# Reshaping an antibody interface against an RraB-domain protein

The surface this antibody Fv covers is built mostly from β-strands and their connecting loops, where acidic side chains lie among small, aliphatic and aromatic ones. It belongs to a Regulator of ribonuclease activity B (RraB) domain-containing protein from Betaproteobacteria. Every structure and binding outcome described here is computed rather than measured.

Target sequence: MTRYIDFTFLFAEPDEAEAFADDCAELEYQVDISEYDGDDDRYGWIAIVTLKMEPHSAPMTAAEIAMRGFATRHGGRYAGWA

Starting Fv: VH: QVQLVQSGAEVKKPGSSVKVSCKASGGTFRSNETSWVRQAPGQGLEWMGWIGHKKGKTNYAQKFQGRVIITADESSNTAYMELNSLKSEDTAVYYCAKPAYMVNNEGVPIPLGLLDIWGQGTMVTVSS VL: DIVLTQTPLSLPVSLGDQASISCRSSQSFDLWPSSNRLHWYLQKPGQSPKLLIYKVSIPHSGVPDRFSGSGSGTDFTLKISRVEAEDLGVYFCSQGDPSTPYTFGAGTKLELK

Predicted starting complex, target first:
Amino acid sequence: MTRYIDFTFLFAEPDEAEAFADDCAELEYQVDISEYDGDDDRYGWIAIVTLKMEPHSAPMTAAEIAMRGFATRHGGRYAGWA
Amino acid sequence: QVQLVQSGAEVKKPGSSVKVSCKASGGTFRSNETSWVRQAPGQGLEWMGWIGHKKGKTNYAQKFQGRVIITADESSNTAYMELNSLKSEDTAVYYCAKPAYMVNNEGVPIPLGLLDIWGQGTMVTVSS
Amino acid sequence: DIVLTQTPLSLPVSLGDQASISCRSSQSFDLWPSSNRLHWYLQKPGQSPKLLIYKVSIPHSGVPDRFSGSGSGTDFTLKISRVEAEDLGVYFCSQGDPSTPYTFGAGTKLELK
Repeated sequence: MTRYIDFTFLFAEPDEAEAFADDCAELEYQVDISEYDGDDDRYGWIAIVTLKMEPHSAPMTAAEIAMRGFATRHGGRYAGWA
Repeated sequence: QVQLVQSGAEVKKPGSSVKVSCKASGGTFRSNETSWVRQAPGQGLEWMGWIGHKKGKTNYAQKFQGRVIITADESSNTAYMELNSLKSEDTAVYYCAKPAYMVNNEGVPIPLGLLDIWGQGTMVTVSS
Repeated sequence: DIVLTQTPLSLPVSLGDQASISCRSSQSFDLWPSSNRLHWYLQKPGQSPKLLIYKVSIPHSGVPDRFSGSGSGTDFTLKISRVEAEDLGVYFCSQGDPSTPYTFGAGTKLELK
């Protein structure tokens, strides 16, 4: 059953999150960037990509791989989904 | 349970300023952000701005930019909202509120875009 | 900026009636990743707002099952299957994404005929 899935990425600096968003835009993914208010001081920024798909599906795995690559390129970290 | 207790009602003259306090107490104080929302009598809710307590970063709604100053005192768990150059249309109940979060599969808090815990409100009356 | 338009602004009812409150967004949430960030609050007289339903359809803790939320795109609905006296007050829809300010509808006053 398809639904909206929020994919979470953490960055130390806002320009890293913006560069990640630019890469995601090539796949027509929109990214919501905000200040990270968690306990890990290494990260100041959270980026959320919301996609509609079947959880644990091949499309989800493909999206995760692509976005993790984008995040790693810019010093970010894939931090889970919901 | 976290509770937000606000300072008492105030009566002000046009052109003056008001500073409302919002003290958090009880429970686990996990959110380091405070938002301010006002409600004119018989009217809807209007978000004014927020402050992140940890870094002190503020974000103000465009309508209030230049008139509102939101601050926080981390040592006392208190946030403040100051509104300057008061006008009669600023007569309202002023609320502080804290955002809700949910936790994803790796334990990371994700903001929900809603305000869960609200203070009791502070009536500010501006009249000549 | 997103505008939330609620209808009706006033909803007179008798106790036991069904009630339906509409919230329309100026932008389609189906095309926007934040579509599941549409929420409902109830403000009883003399009280601060209380969260009622979040993410379109999920009831907050302690909310009776007579409350239900639905919708997608630009059109969202709150329904009360049987109005009780404790349900009287003003209902607000709201939305917010993780990085932007909160937006509220103008409210719908549920009141006795």

Numbering runs sequentially along each chain, without an antibody scheme. Binder residues carry VH or VL, and residues without either label belong to the target. Each candidate is made from the parent sequence, the best design at that point, and is compared with it.

## CDR-H3 on the face of the sheet

The first candidate carries VH I110Y in CDR-H3. The original isoleucine only grazes target T8, I48 and A82. Following this swap, the complex with the target is predicted to be more stable.

The tyrosine hydrogen-bonds to D6 and rests against D6, I48 and A82. The pose shifts, taking VL P33 off T50 and VL D97 away from the similarly charged D32. Tyrosine probably suits this mixed patch because its ring covers nonpolar surface while its hydroxyl can pair with a carboxylate. This candidate becomes the parent sequence.

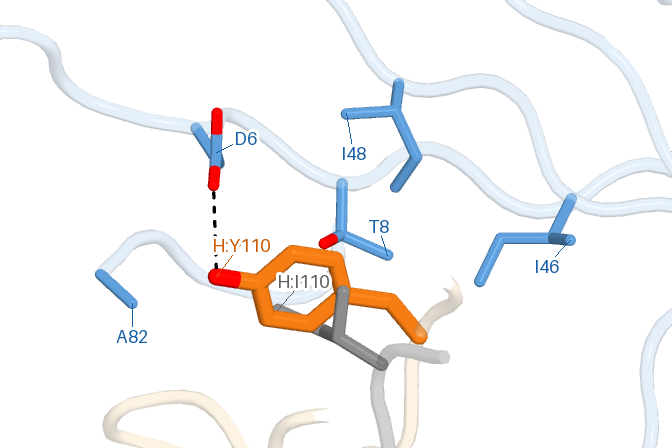
VH I110Y is shown with the old side chain in gray, the new one in orange, and target D6, T8, I46, I48 and A82 in blue. Only one of the repeated predictions is pictured each time, with dashes for its possible hydrogen bonds; the text counts only contacts that most of the models share.

## The strand from D32 to E35 and its neighbors

The next candidate combines VH K57T + VL D97S. The CDR-H2 lysine makes only glancing contact with target E35 and W45, and the CDR-L3 aspartate has no settled partner. In the prediction, this variant's engagement with the target likely intensifies.

VH T57 hydrogen-bonds to E35 through both backbone and side chain, and VL S97 hydrogen-bonds to D32. The pose moves again, adding packing at G38, G44 and A82 but breaking the salt bridge from VH E106 to R77. Short hydroxyl side chains seem well matched to these acids, although the two contributions cannot be separated. Both swaps are carried forward.

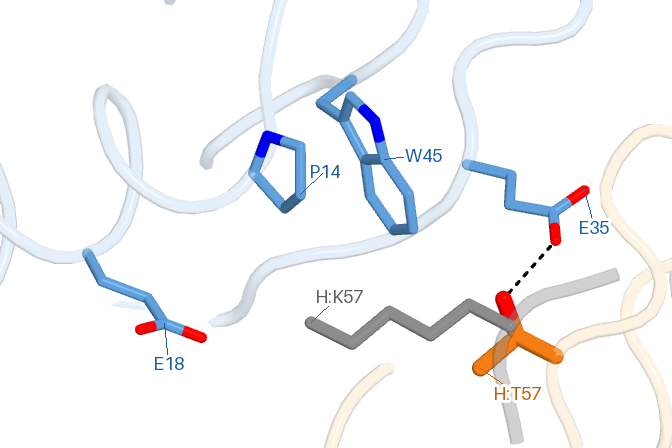
VH K57T is shown with target P14, E18, E35 and W45.

VH V108A + VH P111A + VL S35N trims two CDR-H3 residues and enlarges one in CDR-L1. In the parent sequence, the valine lies against target Y36 and A79, the proline lies against I48, and the serine hydrogen-bonds to Y4. The predicted verdict on binding: greatly worsened.

VH A108 keeps only A79, and VH A111 has no lasting contact, while VL N35 retains the Y4 bond and adds packing there. The shifted pose gains some CDR-H3 contacts but pulls VH K55 off E35 and G44. Lost nonpolar bulk is a plausible cause, though no single swap is isolated. The parent sequence stays.

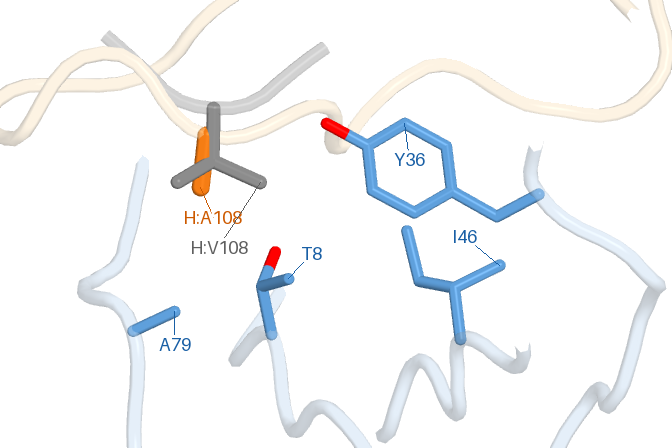
VH V108A is shown with target T8, Y36, I46 and A79.

## The loops around D37 and Q30

VH N32D changes a CDR-H1 asparagine that sits against target D37 and bonds to it through its backbone. With the aspartate in place, the modelled binder plausibly binds the target worse.

The backbone bond survives, but a negative charge now lies beside D37, and CDR-H3 loses packing at T8, G38 and A82. Asparagine and aspartate are almost the same shape, so repulsion is the likeliest explanation. The swap is dropped.

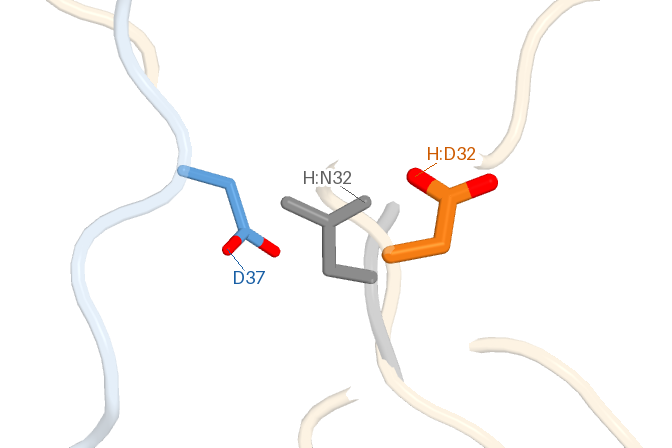
VH N32D is shown beside target D37.

VH K54F + VL S35I makes two polar positions hydrophobic. The CDR-H2 lysine bonds to target E35 through its backbone, and the CDR-L1 serine bonds to Y4. Computationally, this candidate binds unfavorably compared with the parent sequence.

Both bonds disappear. VH F54 merely brushes D37 and D41, and VL I35 brushes D32. VL N36 picks up a bond to Y4, but some CDR-H3 packing is lost. Hydrophobic side chains probably offer these acidic neighbors too little in exchange, and neither swap is kept.

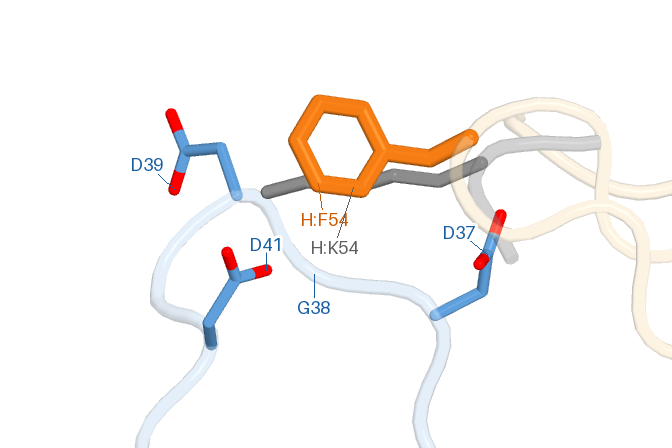
VH K54F is shown with target D37, G38, D39 and D41, with the old binder laid onto the new pose.

VL W32T replaces a CDR-L1 tryptophan that leans on target Q30. Following this swap, the complex is predicted to be about equally stable.

The threonine only skims Y4, and VH N104 loses its contact with A82. The large ring apparently contributes little in this arrangement of the loop. With no clear gain, the parent sequence keeps its tryptophan.

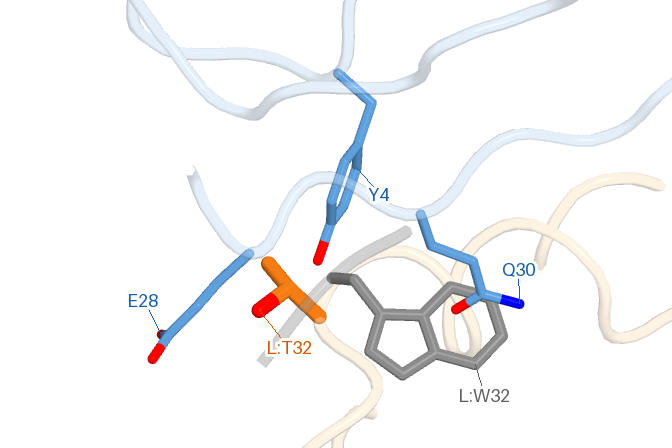
VL W32T is shown with target Y4, E28 and Q30.

VH Y101W exchanges one aromatic residue for another in CDR-H3, where the tyrosine touches and hydrogen-bonds to target D37. The variant's predicted engagement with the target likely remains steady.

The tryptophan finds no consistent partner, and the bond from VL S35 to Y4 also goes. The contacts do not explain why these losses cost so little. The parent sequence is unchanged.

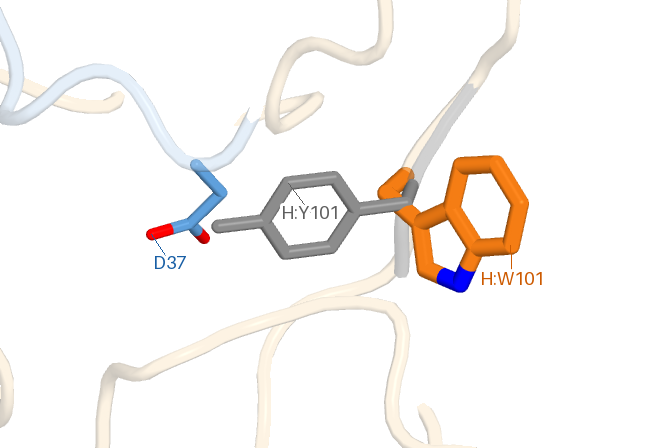
VH Y101W is shown beside target D37.

## The central strands and the loops that cover them

VL S99L alters a CDR-L3 serine that nestles against target D32 and hydrogen-bonds to it. The computed verdict on binding: worsened.

The leucine contacts I33 instead, and neighboring VL P98 comes away from D32 and I48. Leucine has no hydroxyl to offer the aspartate, and its bulk may displace the loop. The serine is retained.

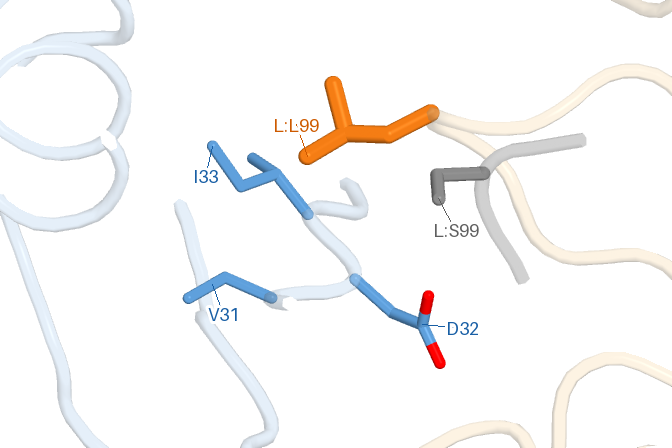
VL S99L is shown with target V31, D32 and I33.

VH V108P + VH P111E + VL W32D changes the valine that meets target Y36 and A79, the proline on I48, and the tryptophan on Q30. With these swaps in place, the binder is expected to bind the target far worse.

The prediction cannot place this candidate reliably, so no new contacts can be described. Two added carboxylates may be repelled by the acidic surface, and relocating a proline may distort CDR-H3, but both ideas are conjecture. The candidate is set aside.

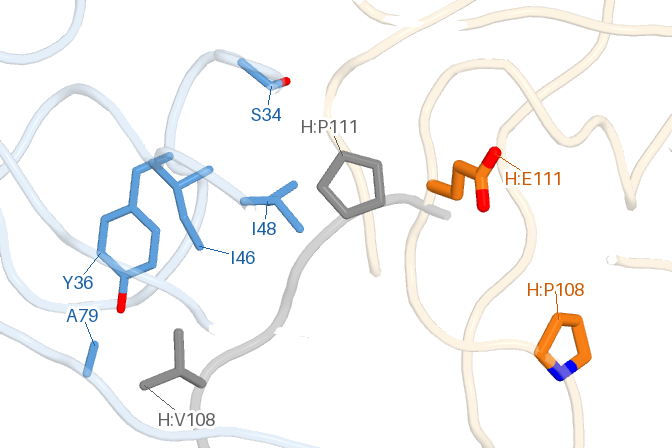
VH V108P + VH P111E is shown with target S34, Y36, I46, I48 and A79, with the variant laid onto the earlier design's pose.

VH G56D + VL P98I replaces a CDR-H2 glycine that just reaches target E35 and a CDR-L3 proline seated on D32 and I48. Computationally, this candidate binds less favorably than the parent sequence.

VH D56 still hardly meets E35, while VL I98 keeps D32 and trades I48 for I33 and S34. CDR-H3 loses packing at T8, Y36 and G38. Glycine and proline both strongly influence backbone shape, so altered loop geometry could be responsible, as could an extra acid near E35. Neither swap goes forward.

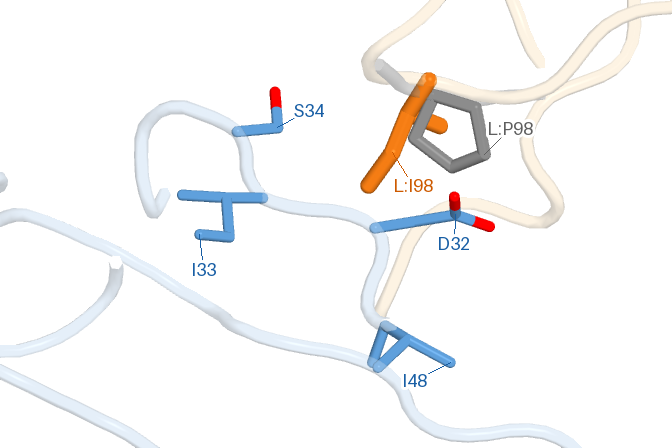
VL P98I is shown with target D32, I33, S34 and I48.

VH T57K + VH Y110I restores two starting residues. The threonine bonds to target E35, and the tyrosine bonds to D6 while covering D6, T8 and I48. Following these reversions, the complex is predicted to be much less stable.

VH K57 touches E35 without hydrogen-bonding, and VH I110 keeps only T8. VH K55 loses its backbone bond to E35 and its packing at G44 and W45. New contacts, including a salt bridge from VH R30 to D39, evidently do not compensate. The result supports the threonine and tyrosine as a pair, and both stay.

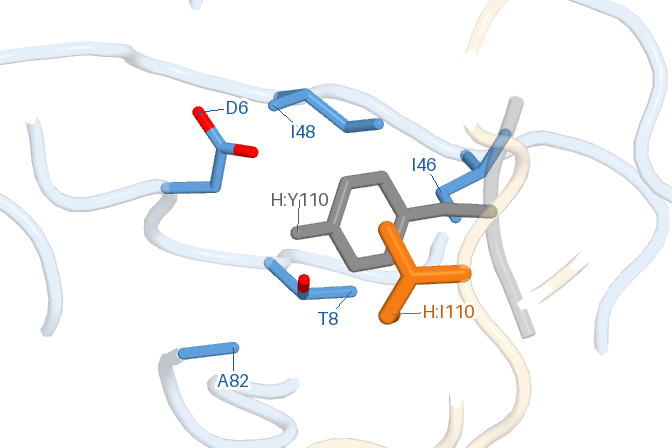
VH Y110I is shown with target D6, T8, I46, I48 and A82.

## CDR-L1 and the heavy-chain loops across the site

VH N32G + VL P33F + VL R37M changes both CDR-H1 and CDR-L1. The asparagine touches target D37 and bonds to it through its backbone, the proline rests on T50, and the arginine forms a salt bridge with D32. In the prediction, this variant's engagement with the target likely intensifies, and by a wide margin.

VH G32 keeps the backbone bond. VL F33 lies against E28 and Y29 and pairs its backbone with that of Q30, while VL M37 gives up the salt bridge and settles on Y4. Elsewhere, VH G56 gains a backbone bond to E35 and VH P111 reaches S34, while VL W32 leaves Q30 and VL S35 loses its bond to Y4. A better-seated CDR-L1 is a reasonable explanation, but the credit belongs to the set. All three swaps enter the parent sequence.

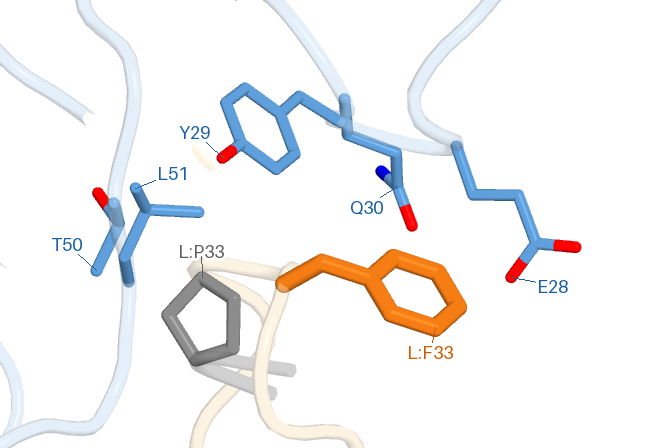
VL P33F is shown with target E28, Y29, Q30, T50 and L51, with the old binder laid onto the new pose.

VH K55L + VL F33P alters the CDR-H2 lysine that lies along target E35, G44 and W45, with a backbone bond to E35, and the phenylalanine on E28 and Y29. The predicted verdict on binding: greatly worsened.

VL P33 preserves the backbone pairing with Q30 but not the ring's packing. VH L55 still touches E35 and W45, yet the backbone bonds from VH positions 55, 56 and 57 to E35 vanish. Either region could account for the decline, and the candidate is discarded.

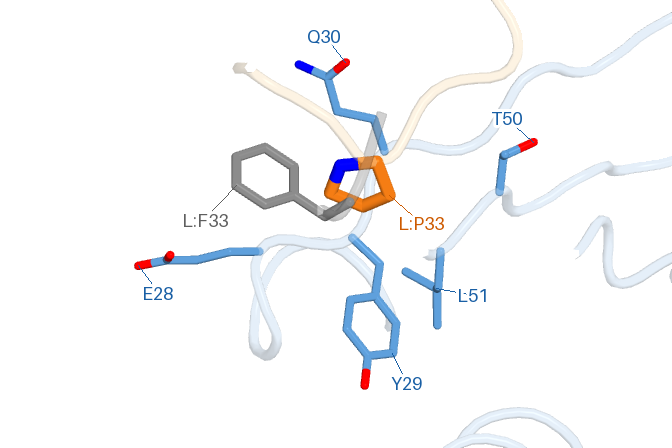
VL F33P is shown with target E28, Y29, Q30, T50 and L51.

VH P111Y puts an aromatic ring where the CDR-H3 proline fits against target S34 and I48. With the tyrosine in place, the modelled binder plausibly binds the target far worse.

The new residue scarcely reaches D37 and I48. VH V108 regains Y36, but VH K54 and VH K55 lose their backbone bonds to E35. Proline's compact, rigid ring probably helps seat the heavy chain, which also fits the poor predictions for the combinations containing alanine or glutamate here. The proline stays.

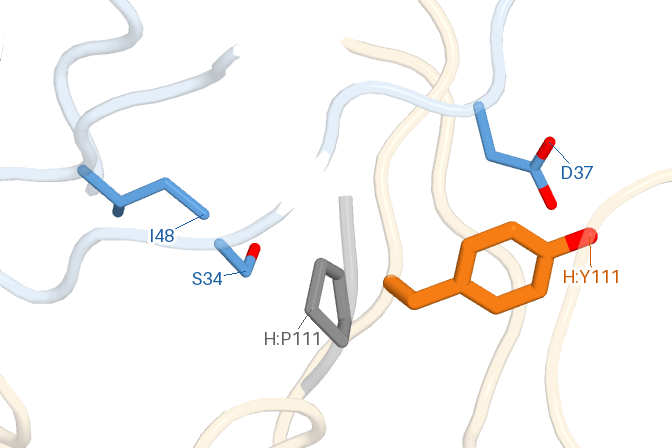
VH P111Y is shown with target S34, D37 and I48.

VL W32L + VL S35Y changes two CDR-L1 residues. The tryptophan now lies against target Y29 and L51 and pairs its backbone with that of K52, while the serine bonds to D32 and touches T50. Computationally, this candidate binds unfavorably compared with the parent sequence.

VL L32 touches only E28, and VL Y35 meets D32 without a hydrogen bond. Nearby bonds to Y4 and Q30 are lost, although VH K54 gains a salt bridge with D41. The tryptophan may matter more than when threonine was tolerated there, or tyrosine may be too large for the serine's place. Neither swap is adopted.

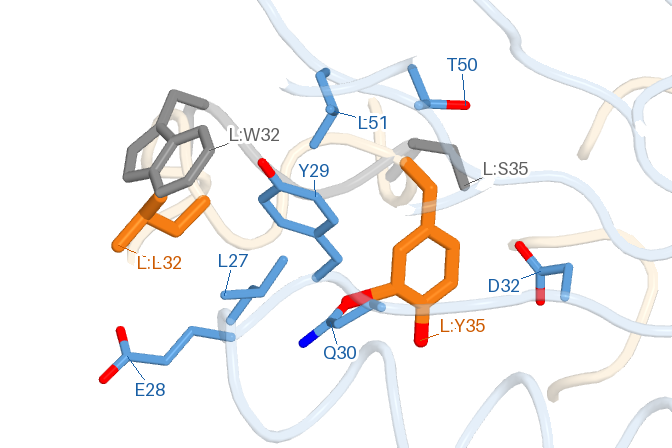
VL W32L + VL S35Y is shown with target E28, Y29, Q30, D32, T50 and L51.

VH G52E + VH Y110G + VL F33L replaces a CDR-H2 glycine at the fringe of target E35, the tyrosine over D6, T8 and I48, and the phenylalanine beside E28, Y29 and Q30. Following these swaps, the complex is predicted to be much less stable.

No dependable pose emerges. Removing two aromatic rings while adding an acid near E35 could weaken several parts of the interface at once, but their shares are unknown. The parent sequence stands.

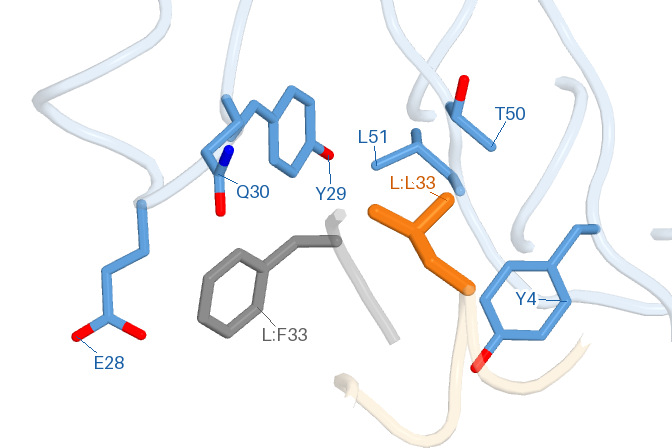
VL F33L is shown with target Y4, E28, Y29, Q30, T50 and L51, with the variant laid onto the earlier design's pose.

## The whole interface

The best design overall carries VH N32G + VH K57T + VH I110Y + VL P33F + VL R37M + VL D97S. It is predicted to bind far better than the starting Fv, and its interface is modelled with confidence.

Final sequence: VH: QVQLVQSGAEVKKPGSSVKVSCKASGGTFRSGETSWVRQAPGQGLEWMGWIGHKKGTTNYAQKFQGRVIITADESSNTAYMELNSLKSEDTAVYYCAKPAYMVNNEGVPYPLGLLDIWGQGTMVTVSS VL: DIVLTQTPLSLPVSLGDQASISCRSSQSFDLWFSSNMLHWYLQKPGQSPKLLIYKVSIPHSGVPDRFSGSGSGTDFTLKISRVEAEDLGVYFCSQGSPSTPYTFGAGTKLELK

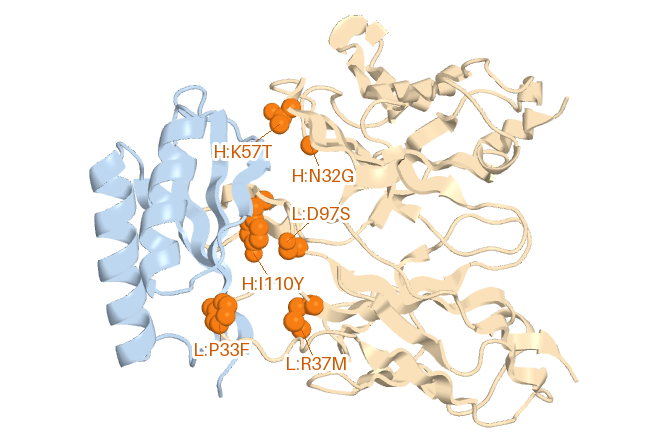
The final complex is shown with the target in pale blue, the binder in pale orange, and the side chains that differ from the start as orange spheres.

On the face of the sheet, the predictions favor tyrosine at VH 110, spanning polar D6 and nonpolar I48, beside a compact proline at VH 111. Along the acidic strand they favor small hydrogen-bond donors: serines at VL 35, VL 97 and VL 99 around D32, and threonine at VH 57, which joins the CDR-H2 backbone in holding E35. In CDR-L1, the favored combination places aromatic rings at VL 32 and VL 33 against Y29 and methionine at VL 37 against Y4. Single swaps support the choices at VH 110, VH 111 and VL 99, while the others rest on combinations.

The predictions disfavor new acids beside the target's own, most clearly at VH 32 next to D37. They also disfavor bulky hydrophobic replacements for the serines around D32, and combinations that strip packing from CDR-H3. A positive charge is not automatically an advantage on this acidic surface, since the best design gives up both a lysine and an arginine. What the models favor is a close fit, with short polar groups and backbone amides at the carboxylates and rings on the nonpolar patches.